A phenylalanine on a loop between two helices sits at the centre of this site on 7,8-dihydroneopterin aldolase from a Thermoleophilia bacterium. The binder is an 80-residue miniprotein. Every structure described here, and every gain, loss or lack of change, is estimated by computation rather than measured.

Target sequence: MSAGATPAGLMHPATIRLDGLNVYAHHGMVAEERSLGQRFEFDVEVDLPDCVACRTDDAADAVAYEAIAAVVVEVATNFRFSLMEALADAVCMELLAEFPVSRVRIAVSKTAPSIPHSVARATVVLERTRDHL

Starting binder: SRADRGGGEVITLEEIQAIIDQVQELFRESPVFDLEDRQEFQEASEAVLENPDSMGAYMAFRRVNRRLLRKYRRELAAQQ

In silico complex, binder last:
């Protein structure tokens, strides 16, 4: 229903995506993962309920994708998680808390997973909204 | 969370204290910060120092820090 009560009548939604954000970190349960670390790849999508910068062309009104990346890197490098699910959840929740976004979808991948089979990458995909806060 | 307890130390108390000292210097040098800003920062600082392994406390502290830095940058831009 898109009647006028749906987020103020002049709202212009937008989506920001960051694909292939690579972070070297030490998440995992296996001792070598914790000590040696590995490369993780983040694909991040956030929804803006209203893209103010779309109208103003003013950086002060924007959700900067550099700022999004910085939060992802801060969570990924300042904490160590045993499970990729926990890492992904933490990143989603922090992005929701930091930015005026309504939805965050994230894919977190190990690009060289430590498992006994030939697997090119292992990925966890999560989506969170403010209802999850 | 389990992640906070299961992971080794990634950030130290010394690093947290260094951030606190830097913000306190900004408080001394800039009139843009009001009493509510200072109180919010003090409360977040106390929480993270009391529970340095808590991801929740640390990230809340960092959110406050980022907000204060944005406010400071706006003041600097306005002076030009």
């Amino acid at each position: 229903m898109s009647a006028g009560a749906t987020p103020a009548g002049l709202m212009h939604p937008a989506t920001i995506r960051l694909d292939g954000l690579n972070v070297y970190a030490h998440h995992g349960m296996v001792a070598e993962e914790r000590s040696l670390g590995q490369r993780f790849e983040f694909d991040v999508e956030v929804d803006l309920p209203d893209c103010v910068a779309c109208r103003t062309d003013d950086a002060a009104d924007a959700v900067a994708y550099e700022a999004i990346a910085a939060v992802v890197v801060e969570v990924a490098t300042n904490f160590r998680f045993s499970l990729m699910e926990a890492l992904a959840d933490a990143v989603c929740m922090e992005l929701l808390a930091e930015f005026p976004v309504s939805r965050v979808r994230i894919a977190v991948s190990k690009t060289a997973p430590s498992i006994p089979h030939s697997v090119a990458r292992a990925t966890v995909v999560l989506e969170r909204t403010r209802d999850h806060l | 969370s389990r992640a906070d307890r299961g992971g080794g130390e990634v950030i130290t108390l010394e690093e947290i204290q260094a951030i606190i000292d830097q913000v306190q210097e900004l408080f001394r040098e800039s009139p843009v910060f009001d009493l509510e800003d200072r109180q919010e920062f003090q409360e977040a600082s106390e929480a993270v120092l009391e529970n340095p392994d808590s991801m929740g406390a640390y990230m809340a502290f960092r959110r406050v820090n980022r907000r204060l830095l944005r406010k400071y940058r706006r003041e600097l831009a306005a002076q030009q």

That phenylalanine, Phe79, forms a hydrophobic patch with the target's Val75, Phe81 and Ala90, next to the acidic Glu74, Glu94 and Glu98. The binder's third helix lies across both regions, and its N-terminal loop runs alongside. Each round alters the working design, meaning the best one so far.

## Round 1: G7A, G8E and M55F

Binder Gly7 and Gly8 only graze target Arg80, while Met55, in the third helix, rests on target Phe79, Phe81 and Ala90. Together, the substitutions are predicted to improve binding, and all are kept. Ala7 now meets Phe79 and Phe81, Glu8 forms a backbone hydrogen bond with Arg80, and Phe55 additionally reaches target Val75. Fuller coverage of the patch and backbone pairing may both help, but no single change can be credited.

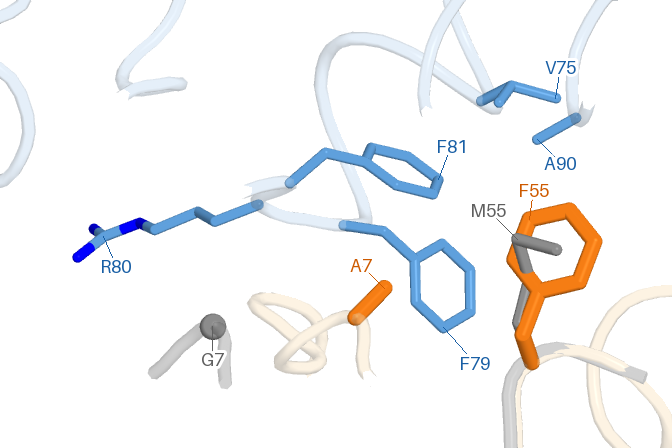
M55F and G7A near target Val75, Phe79, Arg80, Phe81 and Ala90, with old side chains gray, new ones orange and target residues blue. Dashes in these pictures mark polar contacts in a single prediction; a bond that most other predictions lack is treated as absent in the text.

## Round 2: F55L

Leucine replaces binder Phe55, whose ring spans target Val75, Phe79, Phe81 and Ala90. The variant scores below the working design and is dropped. Leu55 retains only the phenylalanines, and binder Met59 loses Phe79. Leucine is hydrophobic too, but probably too short to cover this patch.

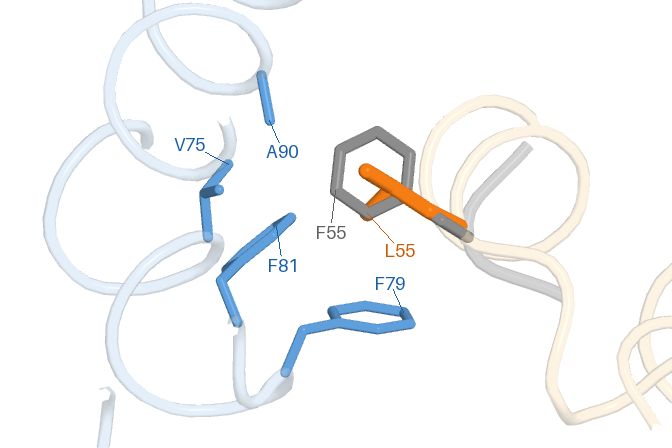
F55L beside target Val75, Phe79, Phe81 and Ala90.

## Round 3: R5K, S54W and R70Q

Binder Arg5 forms a salt bridge with target Asp89 and touches Ala90, Ser54 brushes target Phe79, and Arg70 pairs with target Glu98. A large predicted loss rules out the combination. The variant cannot be placed reliably on the target, so contacts cannot tell us which substitution is responsible.

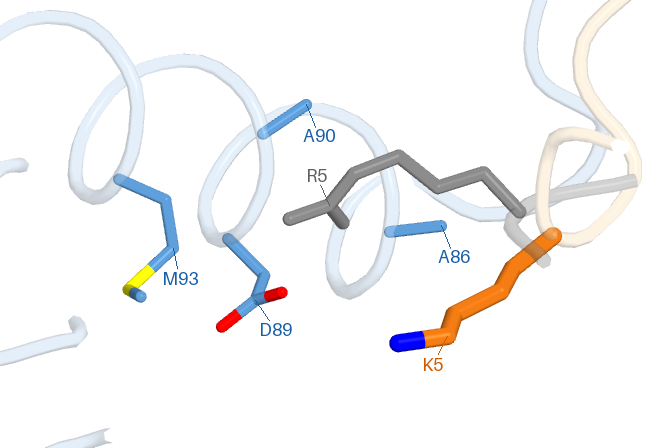
R5K with target Ala86, Asp89, Ala90 and Met93.

## Round 4: Y58K

In the binder's third helix, Tyr58 hydrogen-bonds to target Glu74 and Asn78 and leans on Phe79. Lysine here is predicted to impair binding severely, so tyrosine stays. No dependable bound structure emerges. Plausibly, a flexible cation cannot replace a ring that offers both packing and a well-placed hydroxyl, even near a glutamate.

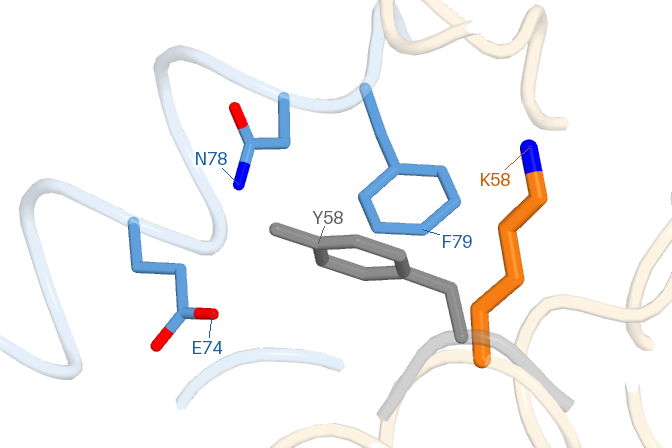
Y58K near target Glu74, Asn78 and Phe79.

## Round 5: R62Q

One helical turn along, binder Arg62 lies against target Glu74 in a salt bridge. Glutamine is expected to reduce affinity and is not adopted. Gln62 still touches Glu74 and hydrogen-bonds to it. Losing the charge pairing may be the cost in this version of the binder, although glutamine's own fit could also matter.

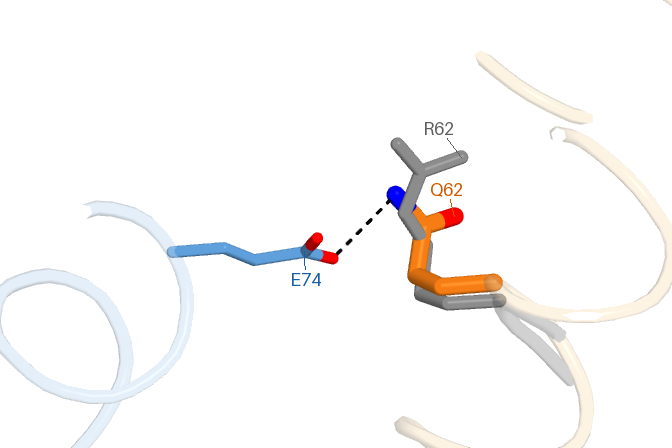
R62Q facing target Glu74.

## Round 6: R66Y

Binder Arg66, also in the third helix, forms salt bridges with target Glu74, Glu94 and Glu98. The change to tyrosine is predicted to be deleterious, and arginine remains. Tyr66 hydrogen-bonds to Glu74 and rests on Glu98, but a neutral ring presumably serves this acidic cluster less well than arginine's broad, positively charged tip.

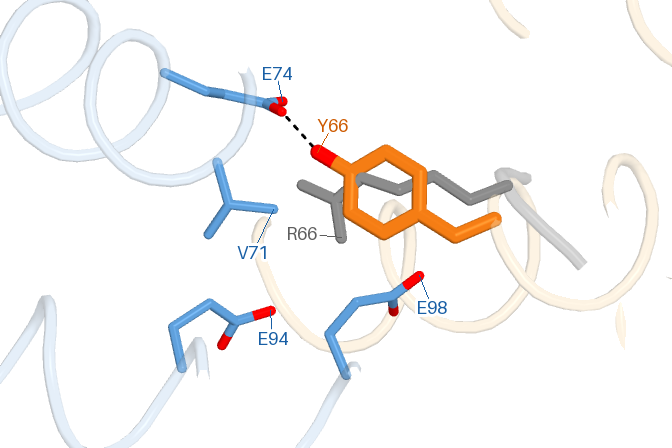
R66Y among target Val71, Glu74, Glu94 and Glu98.

## Round 7: R5Y

Tyrosine replaces Arg5 of the binder's loop, which pairs with target Asp89 and contacts Ala90. This scores above the working design and is carried forward. Tyr5 lies against target Phe81, Ala86, Asp89 and Ala90, with a hydrogen bond to Asp89. The same exchange as in round 6 likely fares differently because this spot offers nonpolar surface for the ring as well as a polar partner.

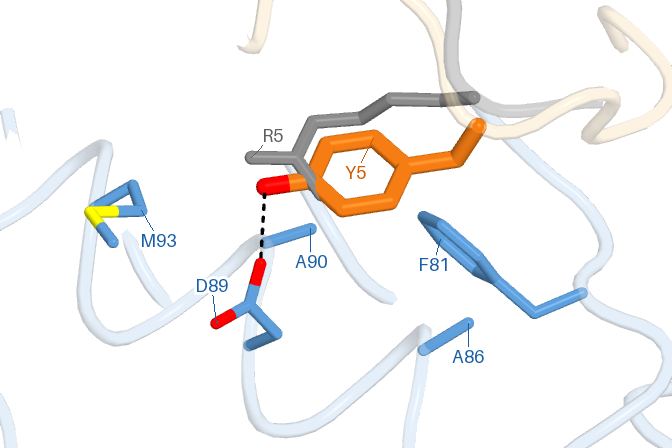
R5Y beside target Phe81, Ala86, Asp89 and Ala90.

## Round 8: S1G

Ser1, at the binder's N-terminus, has no lasting contact with the target. Glycine is predicted to be neutral and is not kept. It finds no stable partner either, which probably explains the result.

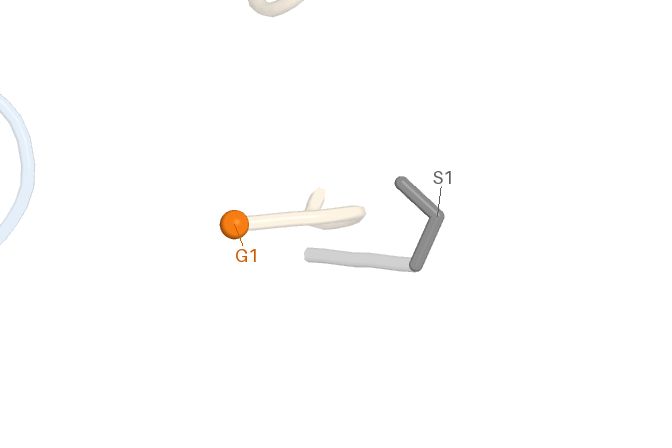
S1G with the old binder overlaid on the new pose and no target residue close enough to draw.

## Round 9: E8Y, V10L and R63Y

Binder Glu8 and Val10 make backbone hydrogen bonds to target Arg80 and Asn78, respectively. Both touch Arg80, and Val10 also rests on target Asn78 and Phe79. Binder Arg63 pairs with target Glu94 and touches Ala97. The variant scores far below the working design and is discarded. Its position on the target is uncertain. Bulkier residues might disturb the loop, or the missing charge might matter, but these effects cannot be separated.

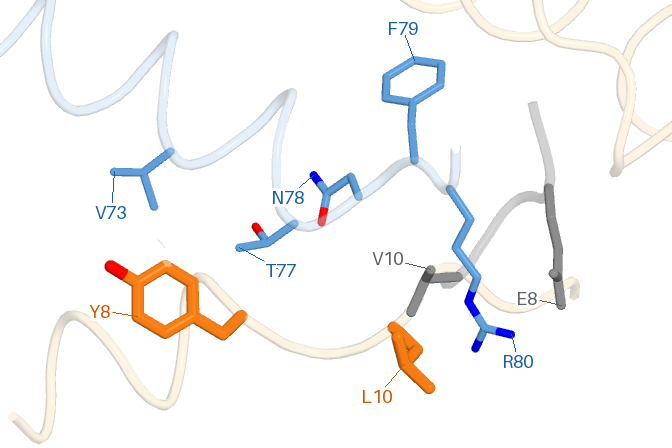
V10L and E8Y near target Thr77, Asn78, Phe79 and Arg80.

## Round 10: A7Y

The binder's small Ala7 sits against target Phe79 and Phe81. Tyrosine brings a predicted loss, so alanine stays. Tyr7 touches the same rings, while binder Met59 loses Phe79, suggesting that the extra bulk unsettles nearby packing without finding new partners.

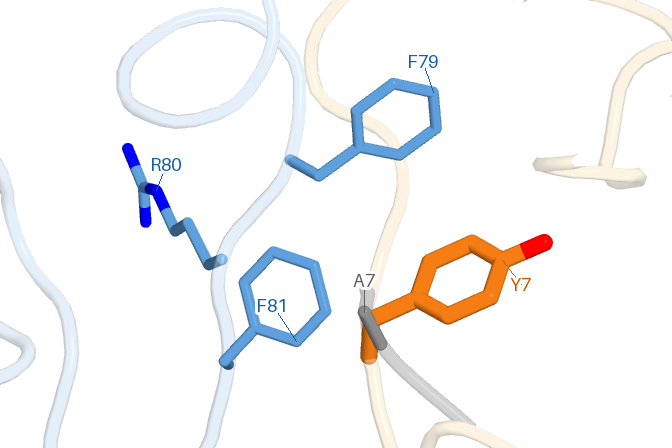
A7Y with target Phe79, Arg80 and Phe81.

## Round 11: M59F

From the third helix, binder Met59 contacts target Val75, Phe79 and Glu94. Phenylalanine is expected to enhance affinity and joins the working design. Phe59 keeps those partners and adds target Glu74, although binder Glu8 stops packing against target Arg80. A broad, rigid ring probably fills the space between the target's helices better than methionine.

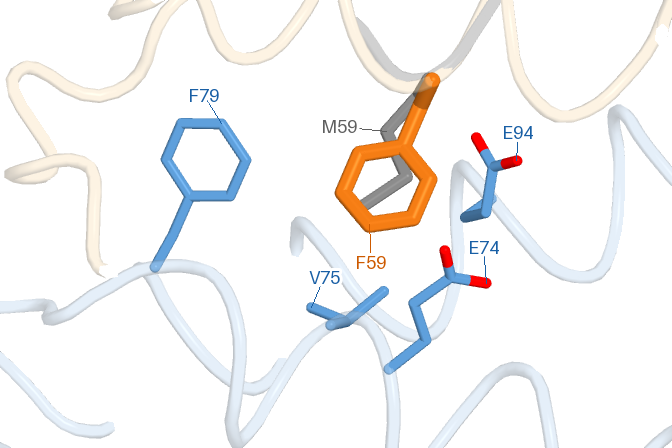
M59F among target Glu74, Val75, Phe79 and Glu94.

## Round 12: E9P

Glu9, in the binder's loop, leans on target Phe79. Proline is predicted to be beneficial and is retained. Pro9 touches the same residue, and binder Tyr58 loses its packing with target Glu74, so the contacts do not explain the gain. Proline restricts backbone motion and may hold the loop near its bound shape; removing a negative charge near an acidic target could also help.

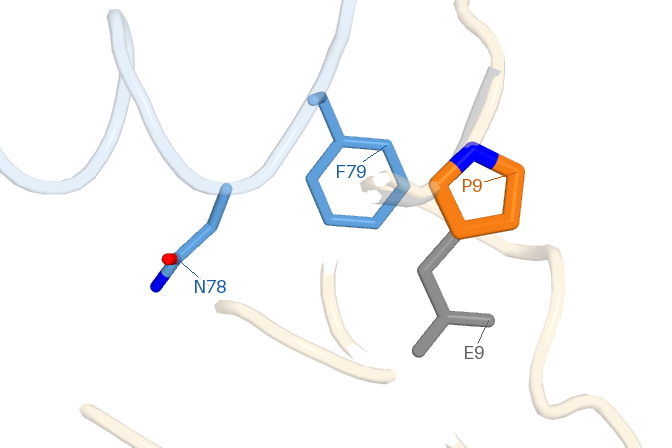
E9P beside target Asn78 and Phe79.

## Round 13: Q42R

Gln42 lies in the binder's second helix and makes no persistent target contact. With arginine, the variant scores about level with the working design, which stays unchanged. Arg42 does not engage the target either, so its charge is presumably too remote to help.

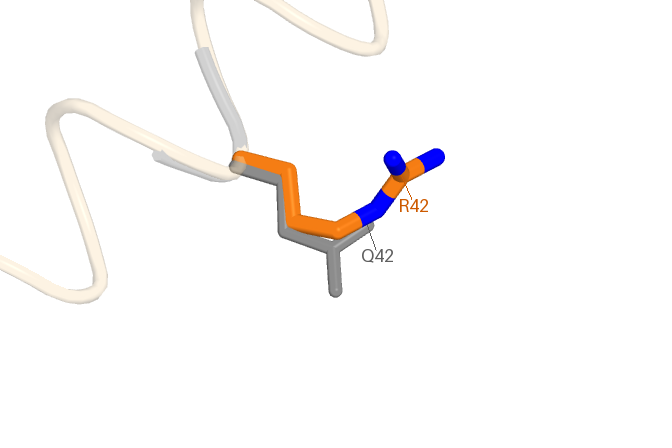
Q42R, with no target residue near enough to show.

## Round 14: R2L

Near the binder's N-terminus, Arg2 only skims target Met93. Leucine leaves predicted binding essentially unchanged and is not taken up. Leu2 has no consistent contact, suggesting that the original touch contributes little.

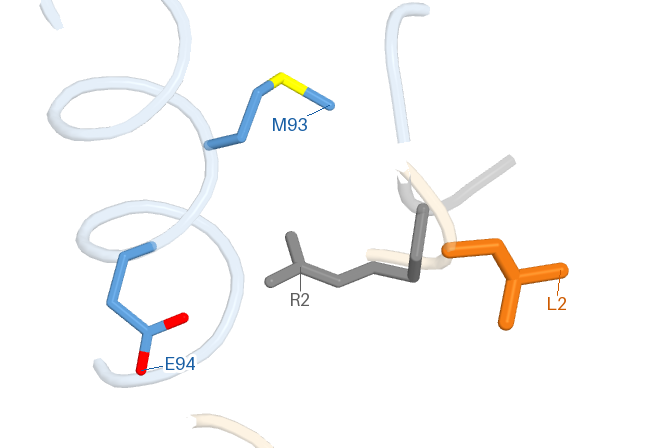
R2L near target Met93 and Glu94.

## Round 15: S1G

Glycine again replaces binder Ser1, which still lacks a regular partner in the updated working design. The predicted effect is once more neutral, and serine remains. Gly1 is likewise unengaged, as one would expect of a loose chain end.

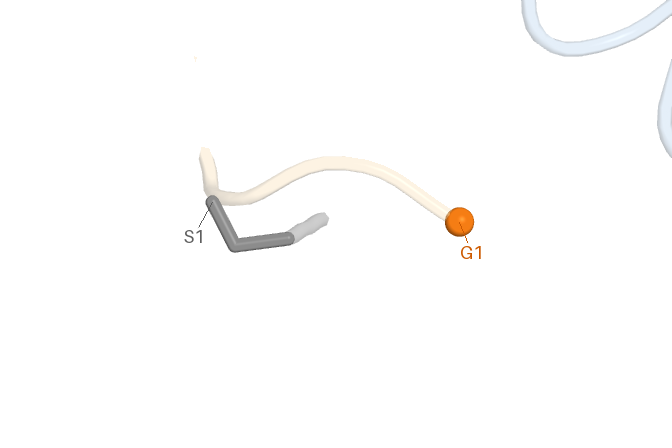
S1G with the earlier binder superimposed on the new pose and no target residue within drawing range.

## Round 16: R2L, D53T and R62A

Binder loop residues Arg2 and Asp53 lightly touch target Met93 and Phe79, respectively, while Arg62 pairs with target Glu74. The set is predicted to be neutral and is not carried forward. Ala62 gives up the salt bridge and Thr53 remains marginal, but Leu2 now rests on target Met93 and Glu94. Binder Tyr58 and Arg66 also gain packing against target Glu74 and Val71, respectively. These additions may offset the lost charge, or that salt bridge may matter less here than round 5 suggests.

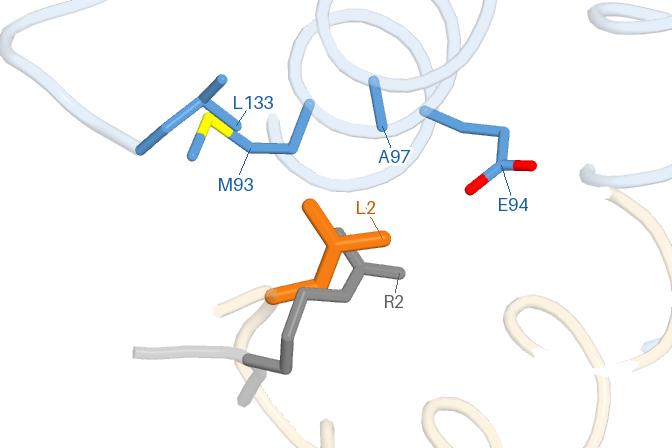
R2L with target Met93, Glu94, Ala97 and Leu133.

## Round 17: F55L, R63I and R66N

Binder Phe55 covers the hydrophobic patch, Arg63 engages target Glu94 and Ala97, and Arg66 bridges the glutamate cluster. Changing them together is expected to reduce affinity sharply, and the working design stands. Leu55 loses target Val75 and Ala90, Ile63 keeps only Ala97, and Asn66 touches and hydrogen-bonds only to target Glu98. Reduced packing and lost salt bridges probably add up, in line with rounds 2 and 6.

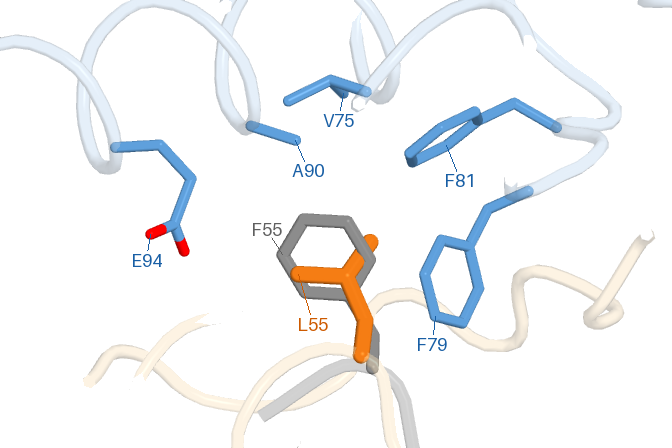
F55L among target Val75, Phe79, Phe81, Ala90 and Glu94.

## Round 18: F59D

Aspartate replaces binder Phe59, which nestles against target Glu74, Val75, Phe79 and Glu94. The substitution is predicted to be strongly deleterious and is rejected. Asp59 loses that packing and puts a negative charge beside Glu94. Binder Tyr5 gains a hydrogen bond to the backbone of target Ala90, and binder Arg62 a salt bridge to Glu94, but these apparently cannot make up for the repulsion and the missing ring.

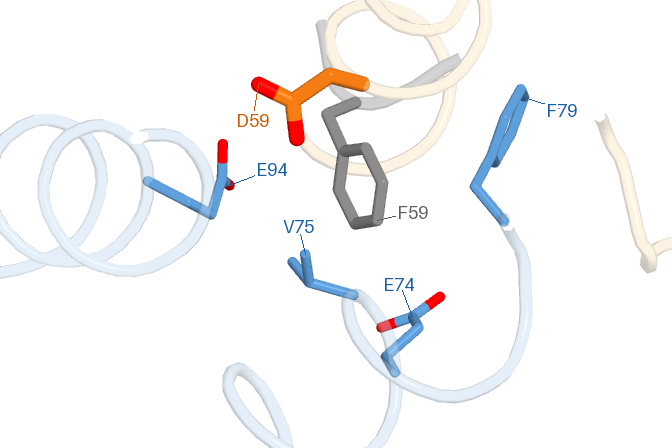
F59D near target Glu74, Val75, Phe79 and Glu94.

## The final design and what the target favors

The best design comes from round 12. It carries R5Y, G7A, G8E, E9P, M55F and M59F, scores far above the start and has a confidently predicted interface.

Final binder: SRADYGAEPVITLEEIQAIIDQVQELFRESPVFDLEDRQEFQEASEAVLENPDSFGAYFAFRRVNRRLLRKYRRELAAQQ

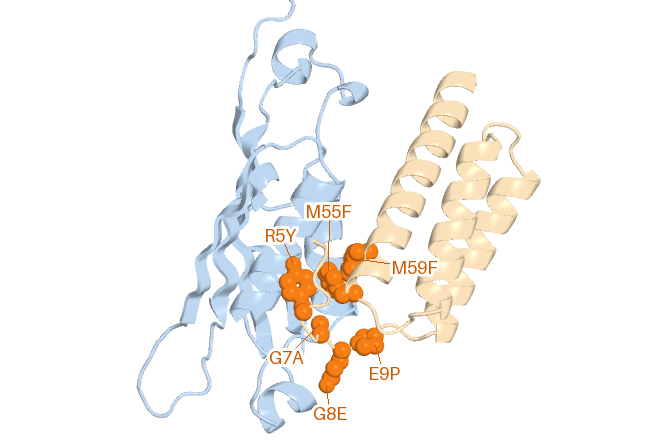
The whole final complex, with the target pale blue, the binder pale orange and side chains that differ from the start as orange spheres.

The predictions favor aromatic side chains around target Phe79 and Phe81: phenylalanines at binder positions 55 and 59, and tyrosines at 5 and 58, which also hydrogen-bond to target Asp89 and Asn78. In the binder's loop they favor a small Ala7 and a rigid Pro9, with the backbone of Glu8 pairing with target Arg80, and that of Val10 and Ile11 with target Asn78. In the final model, Glu8 also forms salt bridges with target Arg34 and Arg80.

The target's glutamates are best met by positive charge, most clearly at binder position 66. Binder arginines 62, 63 and 70 add salt bridges, though the evidence for 62 is mixed and the other two are never changed alone. Substitutions at binder positions 1, 2 and 42 make little predicted difference. The predictions argue against shrinking position 55, putting a bulky ring at 7, exchanging Tyr58 for lysine, neutralizing 66 or placing an acid at 59.